The target was the double-stranded RNA-binding domain (DRBM) of ribonuclease 3 from Rickettsia africae. Its binding site comprised strand residues, adjoining loops and part of a helix, and the binder was a 94-residue minibinder.

Target sequence: DPKTALQEWAQASDHHLPIYRLIKREGASHSSTFTVLVKVKDYEQTGTGHAIKEAEKNAARSLLHRLKN

Starting binder sequence: MTAKEFIKEFKELGEEILAAGIFNKEAVDKALKLARKIMEELREPPEGLNGAKIEAALDGDDSFWISVSRGNVVIVLLYFDKDEKEVTMYNNLQ

Modelled complex:
Amino acid sequence: DPKTALQEWAQASDHHLPIYRLIKREGASHSSTFTVLVKVKDYEQTGTGHAIKEAEKNAARSLLHRLKN
Amino acid sequence: MTAKEFIKEFKELGEEILAAGIFNKEAVDKALKLARKIMEELREPPEGLNGAKIEAALDGDDSFWISVSRGNVVIVLLYFDKDEKEVTMYNNLQ
């Protein structure tokens, strides 16, 4: 659960919760690609998905992977 | 109508839809109609809303969204989650 894991990392590291912004929607309304930006402190990452929650999870997964490595 | 007043009306629409508790195509169509009516009643639209379009769609089988967008850029979006029984507003309007 990448959103939960990112939240735990952020709380352990600097006490700021991750912030998610929905910045882009492409395609037809019934077949959209969403882009979400997640930010923790000075780190940020985008993720995409065909559902808003999928895009959020992908953004969180990518950022967390980057921060843990 | 100011940007702040529009956001308040849009948020109130979202809360009304959530209270109704119906998450099907008919509810999406009704919500879209009401959101468009809010936009049509603007005598002087906020600067961030010029040229914006309102769209709505089901997002899977347990949620839907209503967006106010200019091209690919999301200005404001309401997201309705059936399972969590909440509405989330993504607001990029200043």
């Amino acid at each position: 659960d990448p959103k939960t894991a990112l939240q735990e990392w952020a709380q352990a590291s600097d006490h700021h919760l991750p912030i998610y912004r929905l910045i882009k929607r492409e395609g037809a309304s019934h077949s959209s690609t969403f882009t979400v930006l997640v930010k923790v402190k000075d780190y940020e990452q985008t993720g995409t998905g065909h559902a808003i929650k999928e895009a959020e999870k992908n953004a969180a997964r990518s950022l967390l992977h980057r921060l843990k490595n | 109508m100011t940007a702040k007043e529009f956001i308040k009306e849009f948020k109130e629409l979202g809360e009304e839809i959530l209270a109704a508790g119906i998450f099907n195509k008919e509810a999406v169509d009704k919500a879209l109609k009401l959101a468009r009516k809010i936009m049509e009643e603007l005598r002087e639209p906020p600067e961030g809303l010029n040229g914006a379009k309102i769209e709505a769609a089901l997002d899977g089988d347990d949620s839907f969204w209503i967006s106010v967008s200019r091209g690919n850029v999301v200005i404001v979006l309401l997201y309705f989650d059936k399972d969590e029984k909440e509405v989330t507003m993504y607001n990029n309007l200043q």

The site included the target's strand segment Tyr20 to Glu26, strand residue Phe34, loop residues such as Ser29 and Ala51, and helix residues Ile52, Lys53, Glu54 and Glu56. All structures and binding changes were computed, and none was measured in the laboratory. Each variant was made from, and compared with, the best design at that point, called the reference.

## Variant 1: Ser69→Pro

The predicted effect of Ser69→Pro was much weaker binding. Ser69, in the binder's second strand, had only grazed target Arg25, and the variant could not be placed reliably on the target. Proline lacks a backbone NH and fits poorly within strands, so it probably disturbed the binding sheet. The starting design remained the reference.

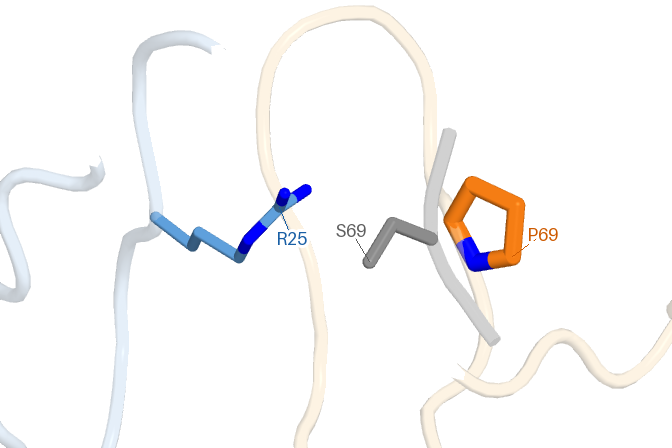
Ser69→Pro is shown near target Arg25, with the old side chain gray, the new one orange and target residues blue. Each close-up shows one of several predicted models, with close polar atoms joined by dashes; the text follows the consensus of the predictions, so the two can differ.

## Variant 2: Trp65→Gln

With Trp65→Gln in place, predicted binding fell sharply. From the binder's second strand, Trp65 had rested against target Arg25, Ser29, Phe34 and Ile52. No dependable complex emerged with glutamine, whose smaller, polar side chain presumably could not cover this surface as the broad indole ring had. The edit was discarded.

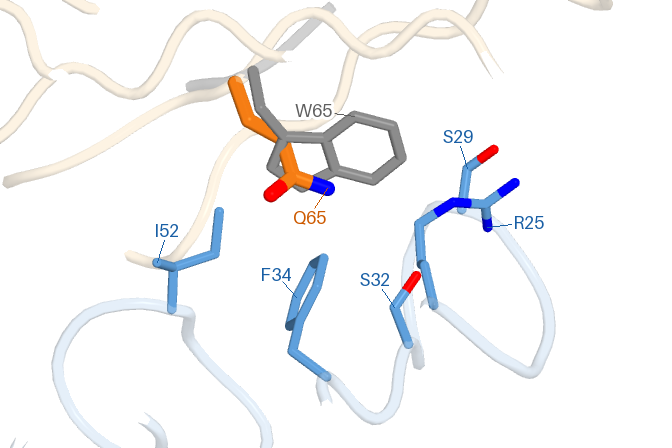
Trp65→Gln is shown with target Arg25, Ser29, Phe34 and Ile52.

## Variant 3: Ala56→Met + Leu77→Glu

For Ala56→Met + Leu77→Glu, the prediction was much worse binding. Ala56, in the binder's first strand, had only skimmed target Ser29, whereas Leu77, in the third, had lain against target Leu22 and Ile52. The variant's binding position was unresolved. A charge on that hydrophobic patch was a plausible cause, although the edits were not separated. Neither was kept.

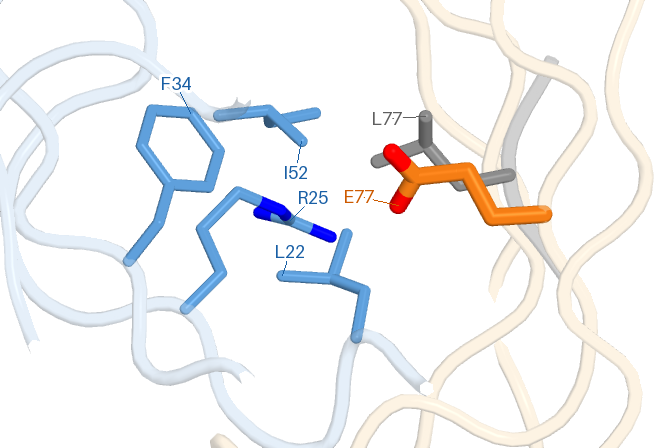
Leu77→Glu is shown with target Leu22, Arg25, Phe34 and Ile52.

## Variant 4: Gly60→Glu

The expected effect of Gly60→Glu was stronger binding. Neither residue at this first-strand position touched the target consistently, and neighboring Asp59 lost its contact with target Ala51, so the contacts did not explain the gain. Replacing flexible glycine may have steadied the strand. This variant became the reference.

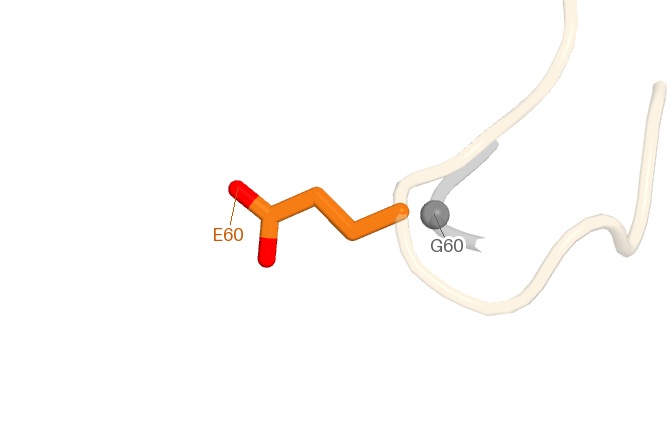
Gly60→Glu is shown, with no target residue close enough to be drawn.

## Variant 5: Trp65→Thr + Val74→Tyr

With Trp65→Thr + Val74→Tyr in place, modelled binding dropped steeply. Binder Trp65 had covered target Arg25, Ser29 and Phe34. Val74, in the third strand, had formed a backbone hydrogen bond with target Ile23 and lain along Ile23, Lys24 and Arg25. The variant had no well-defined bound position. Losing tryptophan may have sufficed, as in variant 2, which left the effect of tyrosine unknown. Both edits were dropped.

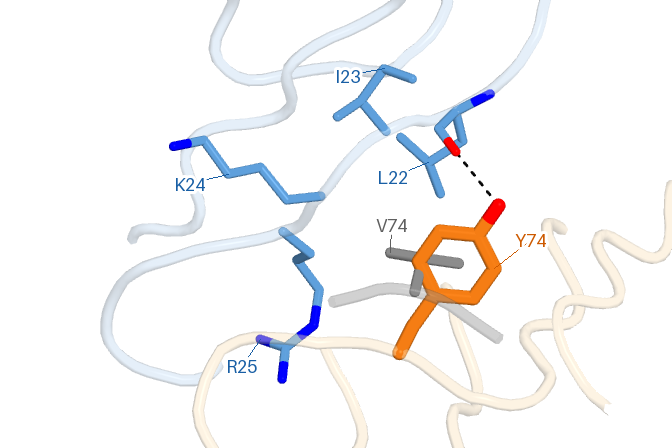
Val74→Tyr is shown with target Leu22, Ile23, Lys24 and Arg25.

## Variant 6: Glu9→Lys + Ala27→Met

For Glu9→Lys + Ala27→Met, computed binding improved. These positions, in the binder's first and second helices, had no persistent target contact before or after. Elsewhere, binder Asp59 and Glu60 came to rest against target Ala51, and Asp59 gained a hydrogen bond to the backbone of target Ile52, while binder Tyr90 lost contact with Ile52. This suggested an indirect adjustment of the sheet, attributable to neither edit alone. Both joined the reference.

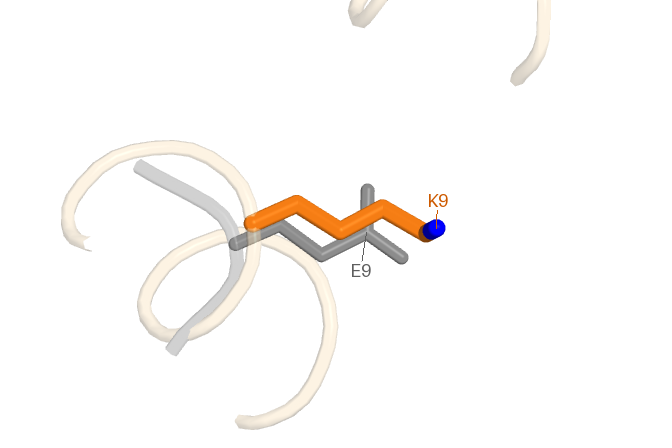
Glu9→Lys is shown, with no target residue near enough to appear.

## Variant 7: Leu77→Val

The predicted effect of Leu77→Val was weaker binding. Leucine had spanned target Leu22 and Ile52, but the shorter valine reached only Leu22. Binder Val74 gained contact with Leu22 and Tyr90 with Ile52, while Glu60 lost target Ala51. Hydrophobic character alone was apparently insufficient here without leucine's reach. Leu77 was retained.

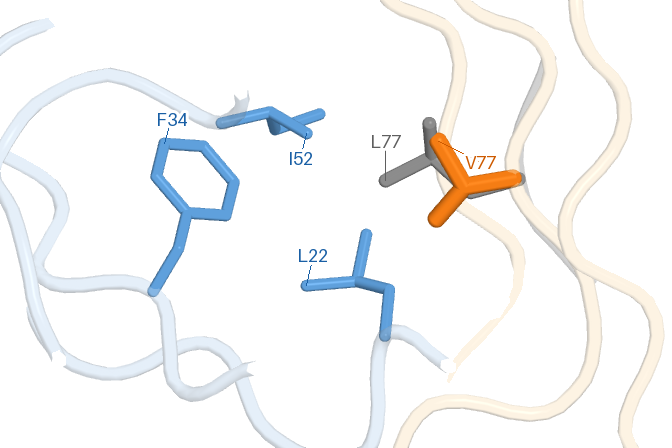
Leu77→Val is shown with target Leu22, Phe34 and Ile52.

## Variant 8: Glu60→Tyr

With Glu60→Tyr in place, predicted binding fell. Binder Glu60 had sat against target Ala51, which tyrosine only brushed, and Asp59 lost its hydrogen bond to the backbone of target Ile52. New contacts from binder Val74 to target Leu22 and Arg25, and from Tyr90 to Ile52, evidently did not compensate. The bulky ring may have fitted poorly beside the Ala51 loop. Glu60 stayed.

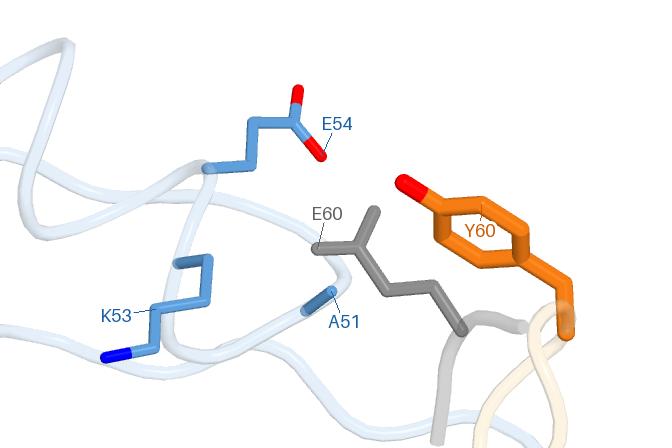
Glu60→Tyr is shown with target Ala51, Lys53 and Glu54.

## Variant 9: Glu55→Ile + Leu77→Ala

For Glu55→Ile + Leu77→Ala, modelled binding worsened. In the binder's first strand, Ile55 touched target Ser29 but could not form the salt bridge that Glu55 had made with Arg25. Ala77 lost target Ile52 and scarcely reached Leu22. Binder Val74 and Tyr90 gained contacts, while Glu60 lost target Ala51 and Tyr79 lost Lys53. Either edit could have contributed, and neither was carried forward.

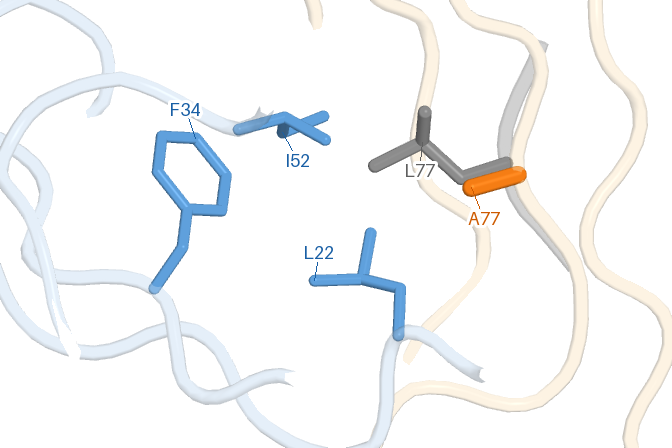
Leu77→Ala is shown with target Leu22, Phe34 and Ile52.

## Variant 10: Tyr79→Trp

The expected effect of Tyr79→Trp was far weaker binding. Both rings, on the binder's third strand, lay against target Ile52 and Lys53, and binder Tyr90 even gained contacts with target Tyr20 and Arg21. The contacts therefore did not account for the loss. The larger ring may have sat less comfortably against the target helix. Tyr79 was retained.

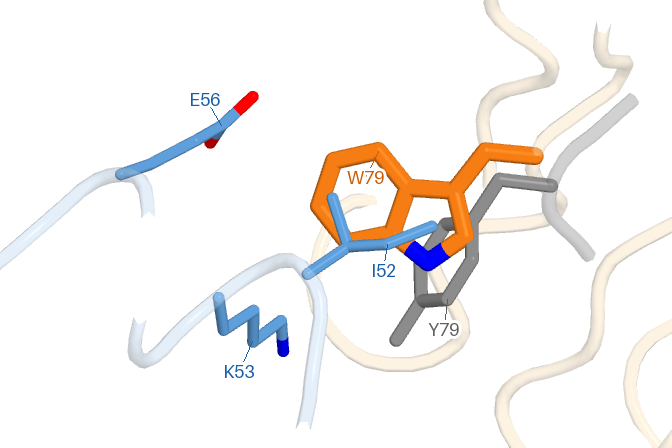
Tyr79→Trp is shown with target Ile52, Lys53 and Glu56.

## Variant 11: Ser69→Glu

With Ser69→Glu in place, computed binding rose. Binder Ser69 had no lasting target contact in the reference, whereas the longer, negatively charged glutamate formed a salt bridge with target Arg25. Binder Glu55 lost its own bridge to that arginine, so the pairing had moved. Position 69 presumably offered better geometry for it and, unlike proline, glutamate preserved the strand's backbone NH. This variant became the reference.

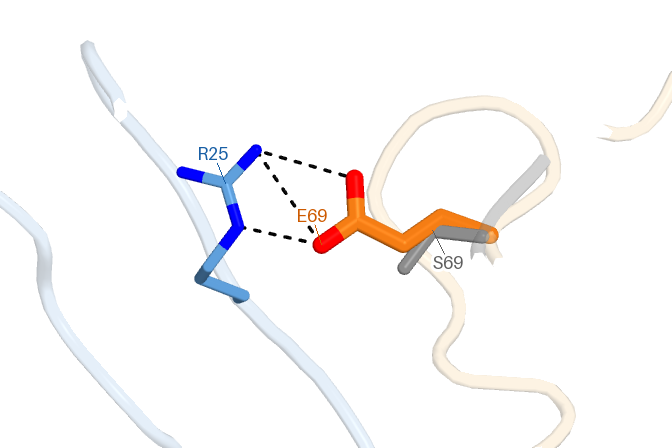
Ser69→Glu is shown with target Arg25.

## Variant 12: Leu58→Pro

For Leu58→Pro, the prediction was worse binding. Neither residue engaged the target consistently, and no contacts changed elsewhere. Position 58 lay in the binder's first strand, between Ala57 and Asp59, which both touched the target, so proline may have strained their supporting backbone. The edit was discarded.

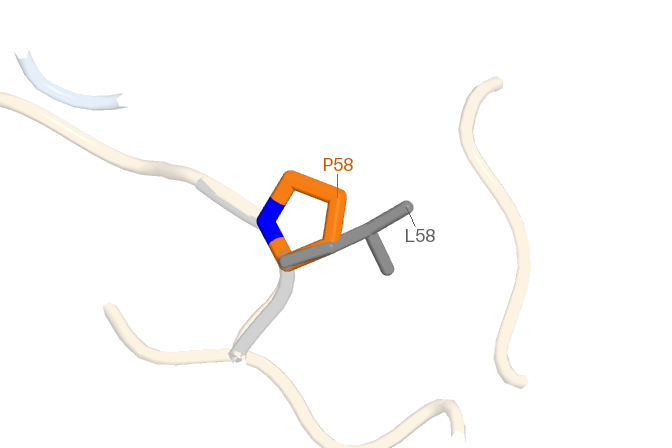
Leu58→Pro is shown, with no target residue within drawing range.

## Variant 13: Glu69→Met + Asn72→Asp

The predicted effect of Glu69→Met + Asn72→Asp was much weaker binding. Binder Met69 still touched target Arg25 but could not form a salt bridge, and Glu55 resumed that role. In a binder loop, Asp72 kept asparagine's contacts with target Lys24 and Glu26 and its backbone hydrogen bond with Arg25, but brought a negative charge close to Glu26. Repulsion and the lost Glu69 bridge were both plausible causes. Neither edit was kept.

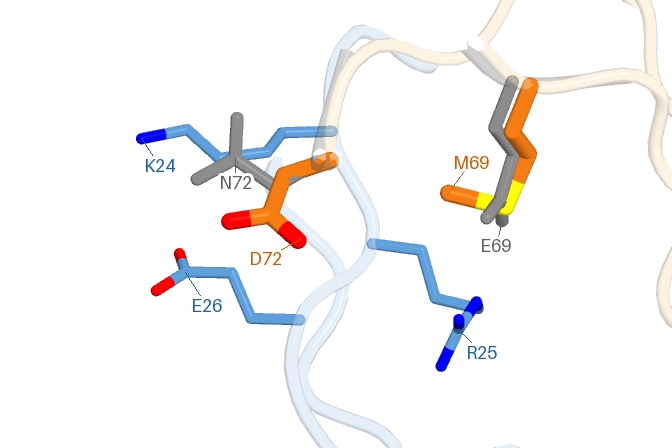
Glu69→Met + Asn72→Asp is shown with target Lys24, Arg25 and Glu26.

## Variant 14: Asp61→Glu

With Asp61→Glu in place, predicted binding stayed about level. The edit lengthened a side chain in a binder loop while preserving its charge, and neither residue held a contact with the target. The reference was unchanged.

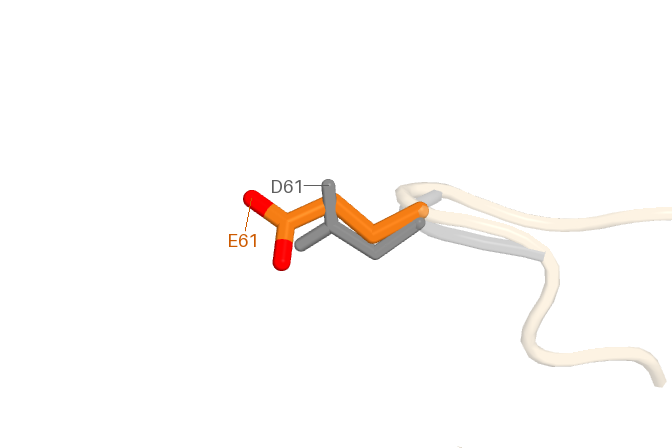
Asp61→Glu is shown, with no target residue close enough to include.

## Variant 15: Ile66→Val

For Ile66→Val, modelled binding roughly held. Although adjacent to Trp65 in the binder's second strand, neither residue made regular contact with the target. Both are hydrophobic, β-branched and suited to strands, which probably made the exchange tolerable. The reference kept Ile66.

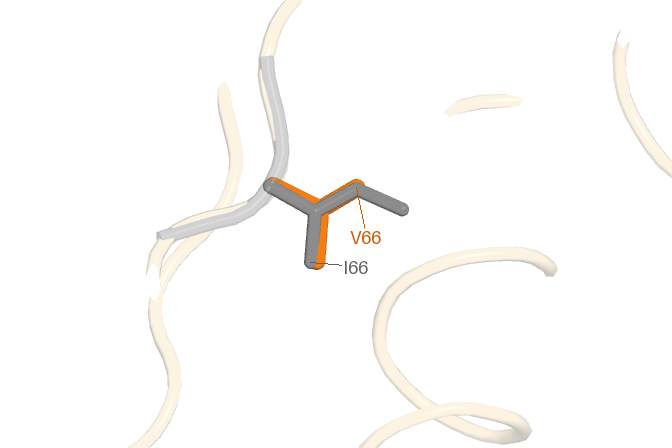
Ile66→Val is shown, with no target residue near enough to be drawn.

## Variant 16: Asn50→Leu

The expected effect of Asn50→Leu was weaker binding. This binder loop position had no sustained target contact with either residue, so the interface offered no explanation. Asparagine often supports turns, and leucine may have suited the loop less well. Asn50 was retained.

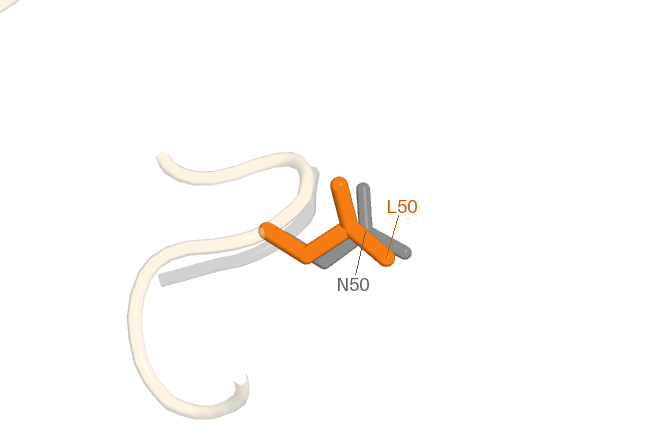
Asn50→Leu is shown, with no target residue close enough to appear.

## Variant 17: Lys25→Glu + Val73→Phe

With Lys25→Glu + Val73→Phe in place, computed binding fell. Position 25, in the binder's second helix, had no stable target contact in either form. In the third strand, Val73 had grazed target Ile23, whereas Phe73 leaned on Lys24. Binder Asn72 lost its contact with Lys24, and Glu60 lost target Ala51. The ring may have displaced Asn72, but an effect of the charge reversal could not be excluded. Both edits were dropped.

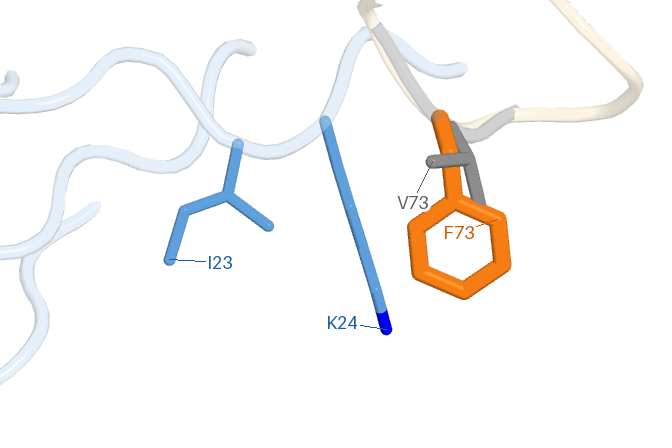
Val73→Phe is shown with target Ile23 and Lys24.

## Overall best design

Variant 11 was the best overall and differed from the start by Glu9→Lys + Ala27→Met + Gly60→Glu + Ser69→Glu. Its interface was modelled with confidence, and its predicted binding was far stronger than that of the starting design.

Final binder sequence: MTAKEFIKKFKELGEEILAAGIFNKEMVDKALKLARKIMEELREPPEGLNGAKIEAALDEDDSFWISVERGNVVIVLLYFDKDEKEVTMYNNLQ

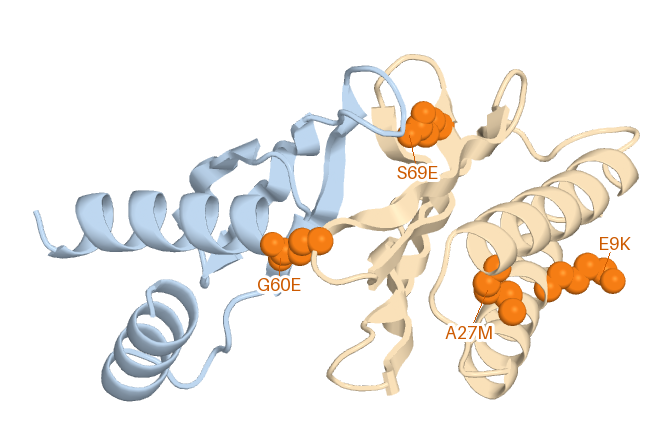
The final complex is shown with the target pale blue, the binder pale orange and the side chains that differ from the start as orange spheres.

## Preferences of the target

The predictions favored a binder sheet that paired with the target's strand, through backbone hydrogen bonds from binder Val74 to target Ile23 and from Asn72 to Arg25. At the center, they favored tryptophan at binder position 65 over target Arg25, Ser29, Phe34 and Ile52, a leucine at 77 long enough to span Leu22 and Ile52, and tyrosine at 79 against Ile52 and Lys53.

Around this center, the preferred side chains were glutamate at 69, paired with target Arg25, and glutamate at 60, beside Ala51. Neutral Asn72 appeared to suit the neighborhood of target Glu26, although it was never changed alone. Binder Asp59, Tyr90 and Asn92 hydrogen-bonded to the target's Ile52 backbone, Glu56, and Arg21 and the Leu22 backbone, respectively, but were not varied.

The predictions argued against proline in the binding strands, small polar replacements for Trp65, shortening Leu77, and larger rings at 60 or 79. On evidence from paired edits only, they also disfavored a charge at 77 or an acid near target Glu26. Additional contacts did not reliably improve predicted binding, whereas edits without direct target contact could move it in either direction, so the framework supporting the sheet also appeared to matter.